User: A tryptophan on a helix stands out at the binding site of my target, an HTH Mu-type domain-containing protein from Burkholderiales.

Target sequence: MPQETRRALARKYKETVRPAGVFAVRNTLSGRLYVAGSLDVEGAMNRARFELGLGSHRNKALVRDWAAHGAANFSFEVIDRVKERDDPAFDRAAELEKLLVLWREELQCHGDRGYDAP

Starting nanobody: EVQLLESGGGEVQPGGSLRLSCAASGFTSRSYVMSWYRQAPGKQREWVSYILTSSYTNYAESVKGRFTISRDNAKNTLYLQMSSLRAEDTAVYYCAKPDPSGLAFDSPSSMDVWGQGTLVTVKP

Structure prediction before any mutation:
Amino acid sequence: MPQETRRALARKYKETVRPAGVFAVRNTLSGRLYVAGSLDVEGAMNRARFELGLGSHRNKALVRDWAAHGAANFSFEVIDRVKERDDPAFDRAAELEKLLVLWREELQCHGDRGYDAP
Amino acid sequence: EVQLLESGGGEVQPGGSLRLSCAASGFTSRSYVMSWYRQAPGKQREWVSYILTSSYTNYAESVKGRFTISRDNAKNTLYLQMSSLRAEDTAVYYCAKPDPSGLAFDSPSSMDVWGQGTLVTVKP
């Protein structure tokens, strides 16, 4: 492939890739947090809302509180996004994992303050 | 009493540099996410940058590569090093401390303590 076509394809890929990032679900009654990451953070947030409404979400403590308190007492927020690089060697998933660890520590979402075990 | 005091603003030519300081008192700033915001005349206050307690940093797209947030924990002071300044960077700059319940550290609604601001003017 010509050099210019390769560069155009790389640029287009970066422009169309869904934002990877970290989101939080907050129980507004208790302040308790669920913090999760995804390579498609907007889609993952929508999926989590849907699964919580069905009671099928994998986090059973969150499902329990959602059922007990109702959806109106939870808020959803994207809190950070992976800083994308125009570099074929850039590992989005590895960067996301680092970001998730950082935000879980920053937000202190362990034990009774959160829905995730350390 | 919890207070934040910005300084270092002034007039600068396009392409120039300034370093803003934010002296914190009444609390230990390294224990919080600390942020810079700015407000141009007639516009909403917008997020510029934050630094996490881990020293991880994040920036608004409009300032990436030109601005650097840092802090000196011994002096309880936050900094914003601005370079390659442009006319659109003209604004009052504020530092901010988050509300304990705030989650979106790039949103002014997540902040509970603000400084008085320092004016940065980039000449046309």

How do they meet?

Model: That tryptophan, target W103, touches binder Y50 and L52 in the CDR2 loop and F105 in CDR3. Nearby target strands carry R26, L33 and D80. All structures and binding effects here are computed estimates that experiments would have to confirm.

User: The first mutant has Y to V at position 50 and L to V at position 103. The tyrosine rests on target W103, the leucine on target R26 and L33. Does the pair help or hurt?

Model: It is predicted to hurt badly. No reliable binding pose emerges. Both side chains shrink and may lose packing, but their effects cannot be separated.

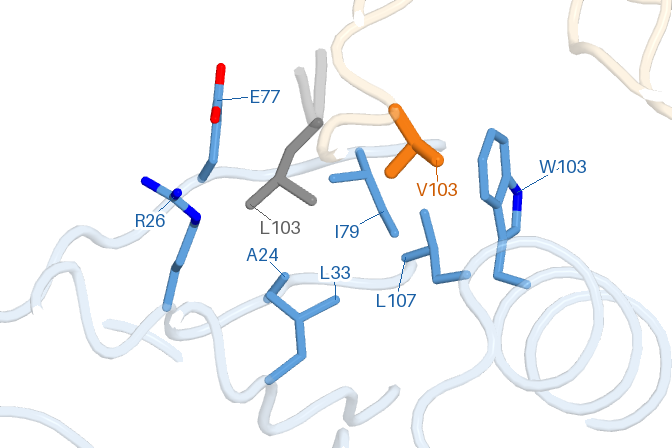
L to V at position 103, overlaid on the starting pose, with the old side chain gray, the new orange, and target residues including R26 and L33 blue. In every panel, a dashed line is a polar contact in that particular model; the text follows the consensus of the predictions, so the two can differ.

User: Binder Y56 hydrogen-bonds to target D80 and touches L99 and L102, while binder S101 grazes target R26. With Y to M at position 56 and S to Y at position 101, does the nanobody bind more tightly or more loosely?

Model: Far more loosely than the start, by prediction. Its placement is uncertain, so no contacts explain the loss.

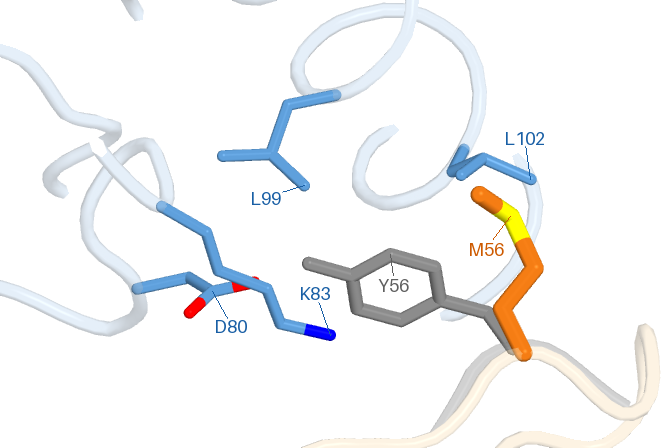
Y to M at position 56, overlaid on the starting pose near target D80, L99 and L102.

User: Binder F105 lies against target W103 and L107. With F to V at position 105, is binding tightened or loosened?

Model: Greatly tightened, as modelled, making this the current lead. The pose shifts: V105 touches target D80 and W103 and forms a backbone-to-backbone hydrogen bond with I79. Binder Y50 trades target W103 for a hydrogen bond to D80. The smaller, strand-favoring valine probably lets CDR3 settle along the target strand.

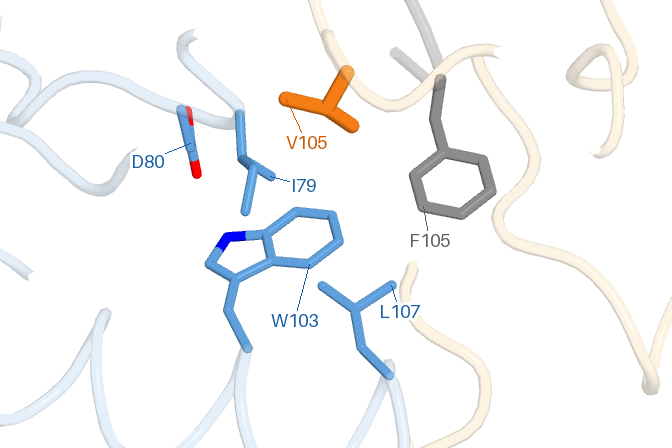
F to V at position 105, with target I79, D80 and W103.

User: Binder D106 forms salt bridges with target R81 and K83 but sits near the acidic D80. Tighter or looser after D to N at position 106?

Model: Much looser, the prediction says. Asparagine hydrogen-bonds to target D80, which apparently cannot make up for losing the negative charge beside two basic residues.

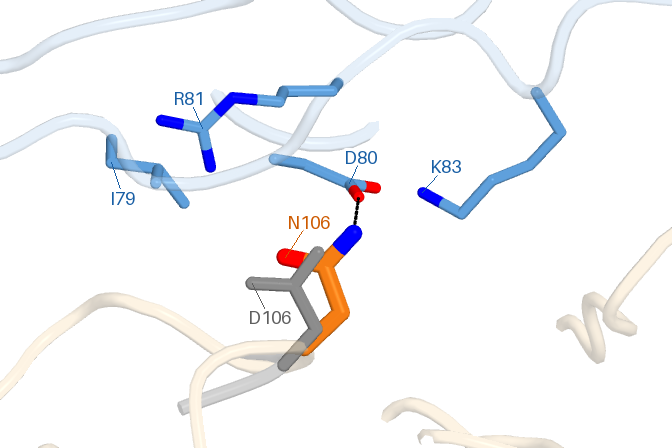
D to N at position 106, with target D80, R81 and K83.

User: Binder S101 only brushes target R26 and E77. Does S to R at position 101 help or hurt?

Model: It hurts predicted binding. The arginine merely grazes target R26, and binder V33 in CDR1 loses target W103 and E106. Bringing two positive charges together may be the cost.

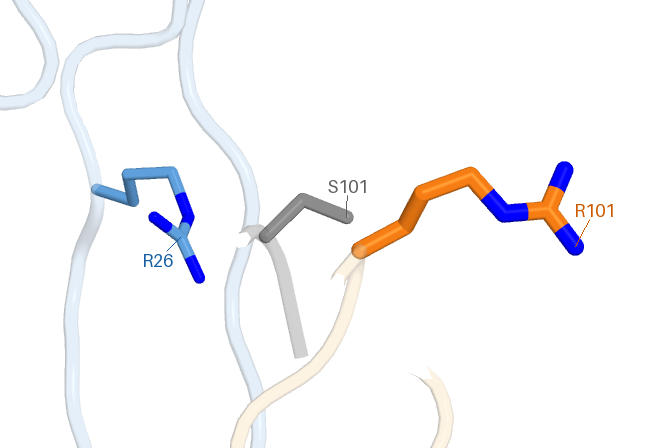
S to R at position 101, with target R26.

User: Neither binder S55 nor P98 has a lasting target contact. Does a mutant with S to G at position 55 and P to K at position 98 bind more tightly or more loosely?

Model: More tightly, as computed, and it becomes the current lead. Binder K98 lies against target W103, and binder L103 gains target A24 and R26, while G55 makes no steady contact. Lysine's long chain suits an aromatic face, though either mutation might also relax its loop.

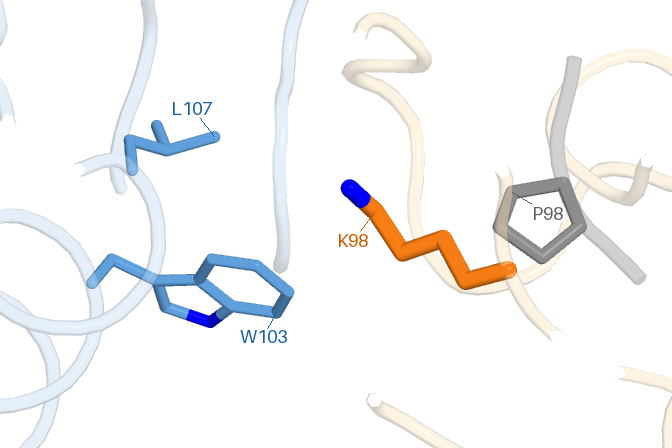
P to K at position 98, with target W103 and L107.

User: Binder K98 now touches target W103, and binder A104 touches target E77, with a backbone hydrogen bond. Do K to S at position 98 and A to I at position 104 tighten or loosen binding?

Model: They loosen it sharply in the model. S98 has no steady contact, I104 meets target V78 instead, and binder L103 loses target A24 and R26. Lost tryptophan packing or a displaced CDR3 could be responsible.

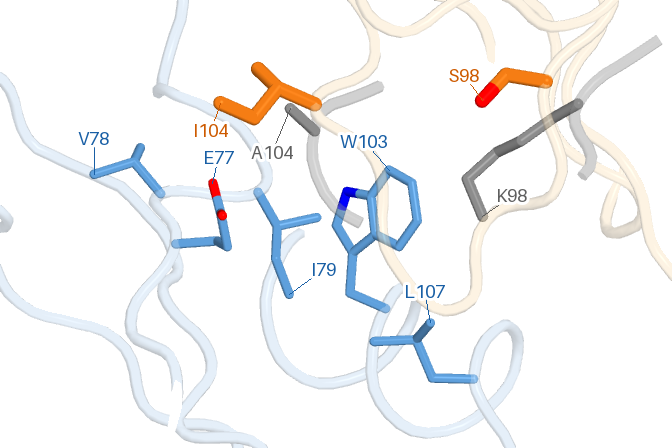
K to S at position 98 and A to I at position 104, with target E77, V78 and W103.

User: Binder L52 nestles among target L102, W103 and E106. Tighter or looser after L to K at position 52?

Model: Looser, by prediction. Lysine forms a salt bridge with target E106 but leaves W103, and binder T53 loses its hydrogen bonds to that glutamate. The new pairing seems to displace a better arrangement.

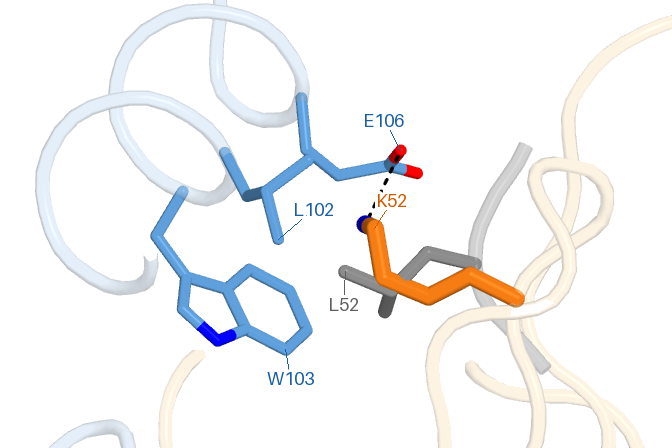
L to K at position 52, with target L102, W103 and E106.

User: In the current lead, Y56 hydrogen-bonds to target E95 and touches target K98, L99 and L102, while binder D106 no longer has a steady contact. Do Y to F at position 56 and D to E at position 106 help or hurt?

Model: They are predicted to help, and both enter the current lead. F56 keeps target K98 and L102 without the hydrogen bond. Binder E106 forms a salt bridge with target K83, despite lying near D80. Glutamate's longer reach may matter, but neither mutation is tested alone.

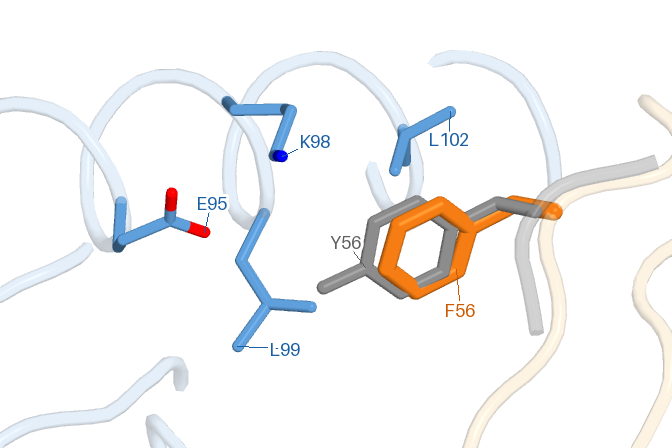
Y to F at position 56, with target E95, K98 and L102.

User: Binder S101 now has a backbone hydrogen bond to target R26. Does S to M at position 101 make the nanobody bind more tightly or more loosely?

Model: Neither; it is expected to bind about as well, so serine stays. Methionine keeps the bond, which presumably needs no particular side chain here.

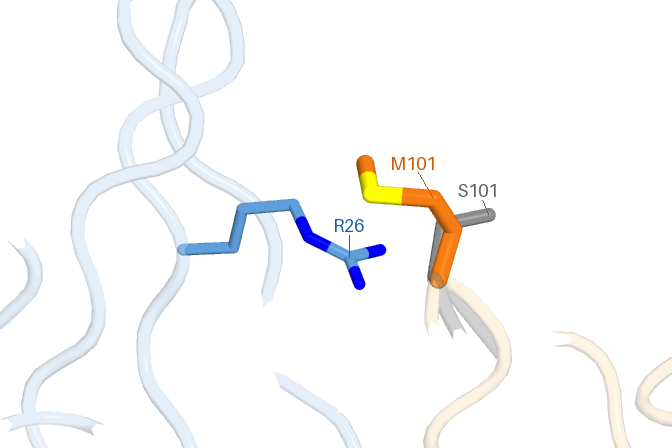
S to M at position 101, with target R26.

User: Binder T53 rests against target E106, hydrogen-bonding through both backbone and side chain. With T to S at position 53, is binding tightened or loosened?

Model: Seemingly neither, as modelled, and threonine stays. Serine loses the packing but keeps both bonds, suggesting the methyl group adds little.

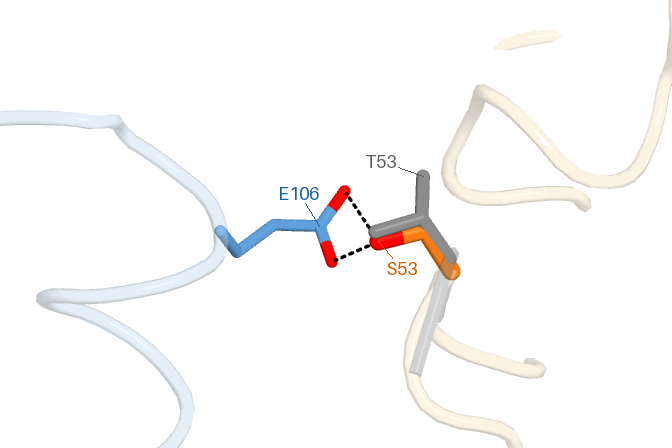
T to S at position 53, with target E106.

User: Binder G102 just skims target R26. Tighter or looser after G to D at position 102?

Model: Far looser, as computed. Aspartate lands near target E77, binder K98 loses target W103, and binder L103 loses target A24 and I79. Charge repulsion, or the loss of glycine's flexibility, may distort CDR3.

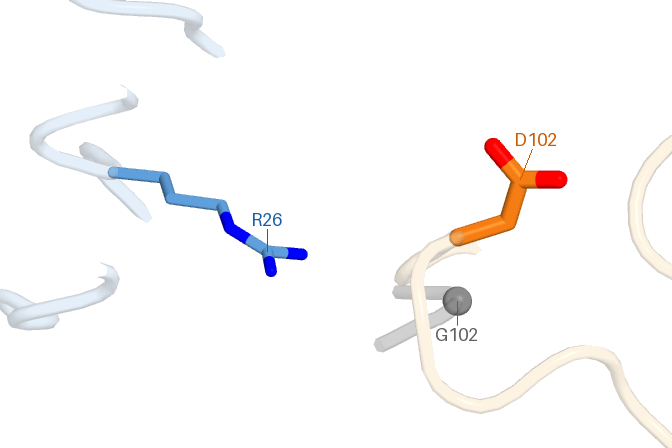
G to D at position 102, with target R26.

User: Binder Y50 touches and hydrogen-bonds to target D80, while binder G102 grazes target R26. Do Y to R at position 50 and G to R at position 102 help or hurt?

Model: They hurt severely in the prediction. Without a dependable pose, the contacts cannot tell us which arginine is at fault.

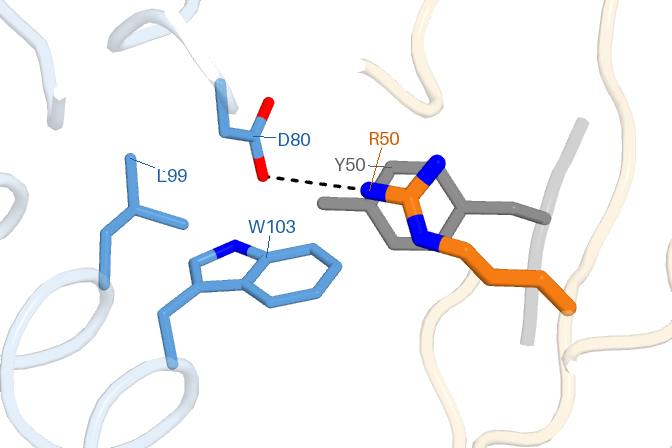
Y to R at position 50, with target D80, L99 and W103.

User: Y to T at position 50 alone replaces that same partner of target D80. Does this mutant bind more tightly or more loosely than the current lead?

Model: Much more loosely, by prediction. Threonine makes no steady contact, and binder L103 slips off target A24 and I79. This isolates the tyrosine's importance: threonine also has a hydroxyl, but is probably too short to deliver it.

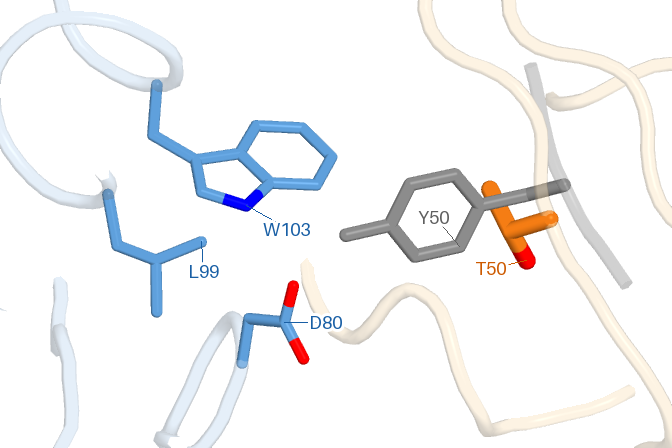
Y to T at position 50, with target D80, L99 and W103.

User: Binder Y50 holds target D80, and binder L52 touches target W103. With Y to N at position 50 and L to K at position 52, is binding tightened or loosened?

Model: Greatly loosened, as modelled. No pose is trustworthy, although the result agrees with the separate losses from shortening position 50 and placing lysine at 52.

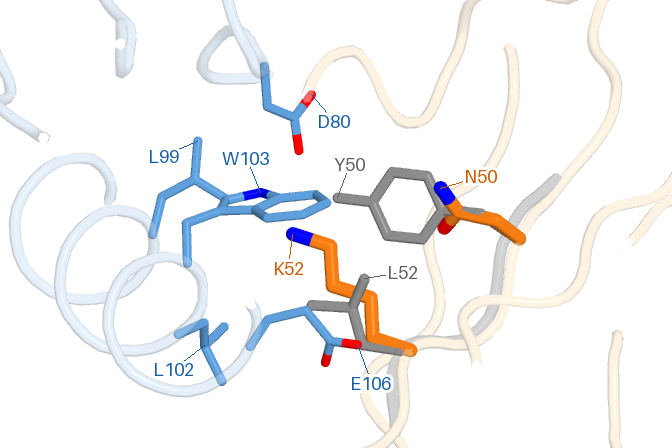
Y to N at position 50 and L to K at position 52, overlaid on the earlier pose near target D80, W103 and E106.

User: Binder V33 touches target E106. Tighter or looser after V to L at position 33?

Model: Neither, really, in the prediction, so valine stays. The leucine reaches target W103 while binder K98 loses it, which looks like an even exchange.

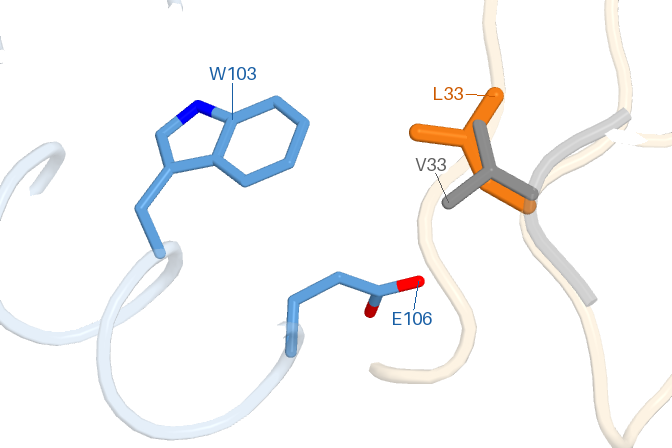
V to L at position 33, with target W103 and E106.

User: Binder Y59 makes only glancing contact with target K83. Does Y to N at position 59 help or hurt?

Model: Neither, as computed, and tyrosine stays. Asparagine brushes target K83 just as lightly, so this position is probably peripheral.

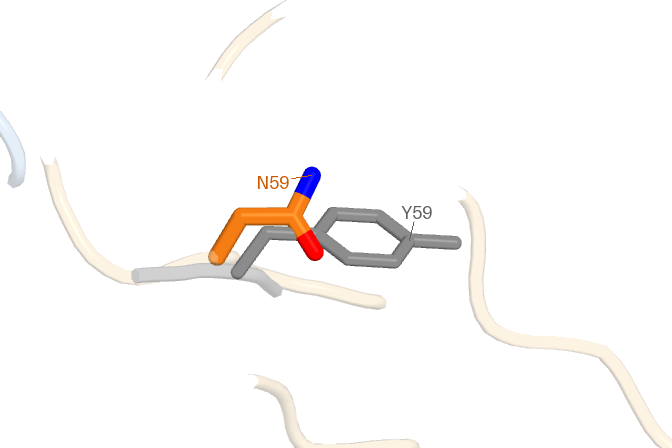
Y to N at position 59, with no target residue near enough to draw.

User: Binder S101 has its backbone bond to target R26, and binder L103 contacts target A24, R26, L33, E77, I79 and L107. With S to R at position 101 and L to I at position 103, does the nanobody bind more tightly or more loosely?

Model: Far more loosely, by prediction. R101 loses the bond and puts its positive charge near target R26, while I103 loses target R26 and L107. This arginine is unfavorable alone in an earlier lead, and isoleucine's different branching may add to the damage.

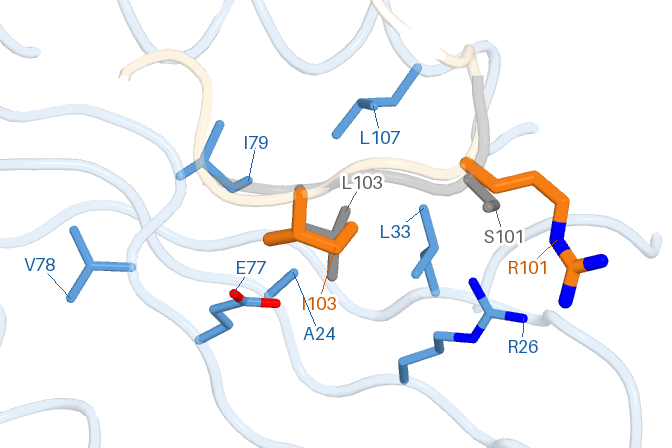
S to R at position 101 and L to I at position 103, with target R26, L33, I79 and L107.

User: Which design is best overall?

Model: The current lead, predicted to bind far better than the start. It carries S to G at position 55, Y to F at position 56, P to K at position 98, F to V at position 105 and D to E at position 106.

Final sequence: EVQLLESGGGEVQPGGSLRLSCAASGFTSRSYVMSWYRQAPGKQREWVSYILTSGFTNYAESVKGRFTISRDNAKNTLYLQMSSLRAEDTAVYYCAKKDPSGLAVESPSSMDVWGQGTLVTVKP

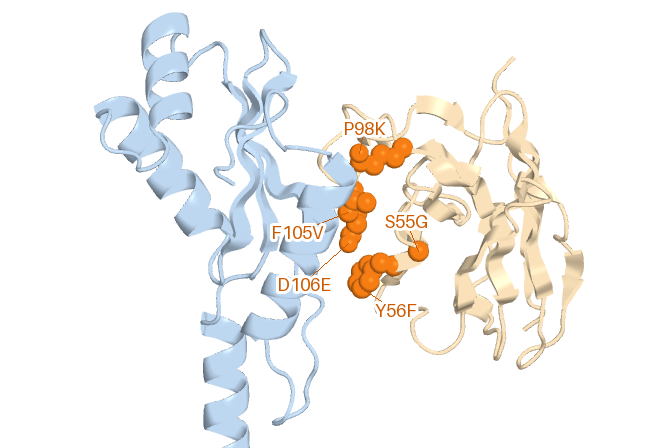
The final complex, target pale blue and binder pale orange, with side chains that differ from the start as orange spheres.

User: What does this target want from a binder?

Model: The predictions favor a binder that spans its strands and helices. Along the strands, they favor a compact valine at binder position 105, bonding through its backbone to target I79, a leucine at 103 against target A24, L33 and I79, and a tyrosine at 50 reaching target D80. An acidic side chain at binder position 106 suits target K83 in the adjoining loop.

On the helical side, they favor binder L52 and K98 against target W103, an aromatic ring at binder position 56 beside target L102, and threonine or serine at 53 for target E106. The evidence for positions 56, 98 and 103 comes only from paired mutations.

They disfavor shortening binder Y50, neutralizing position 106, and placing phenylalanine at 105, lysine at 52, arginine at 101 near target R26, or aspartate at 102 near target E77.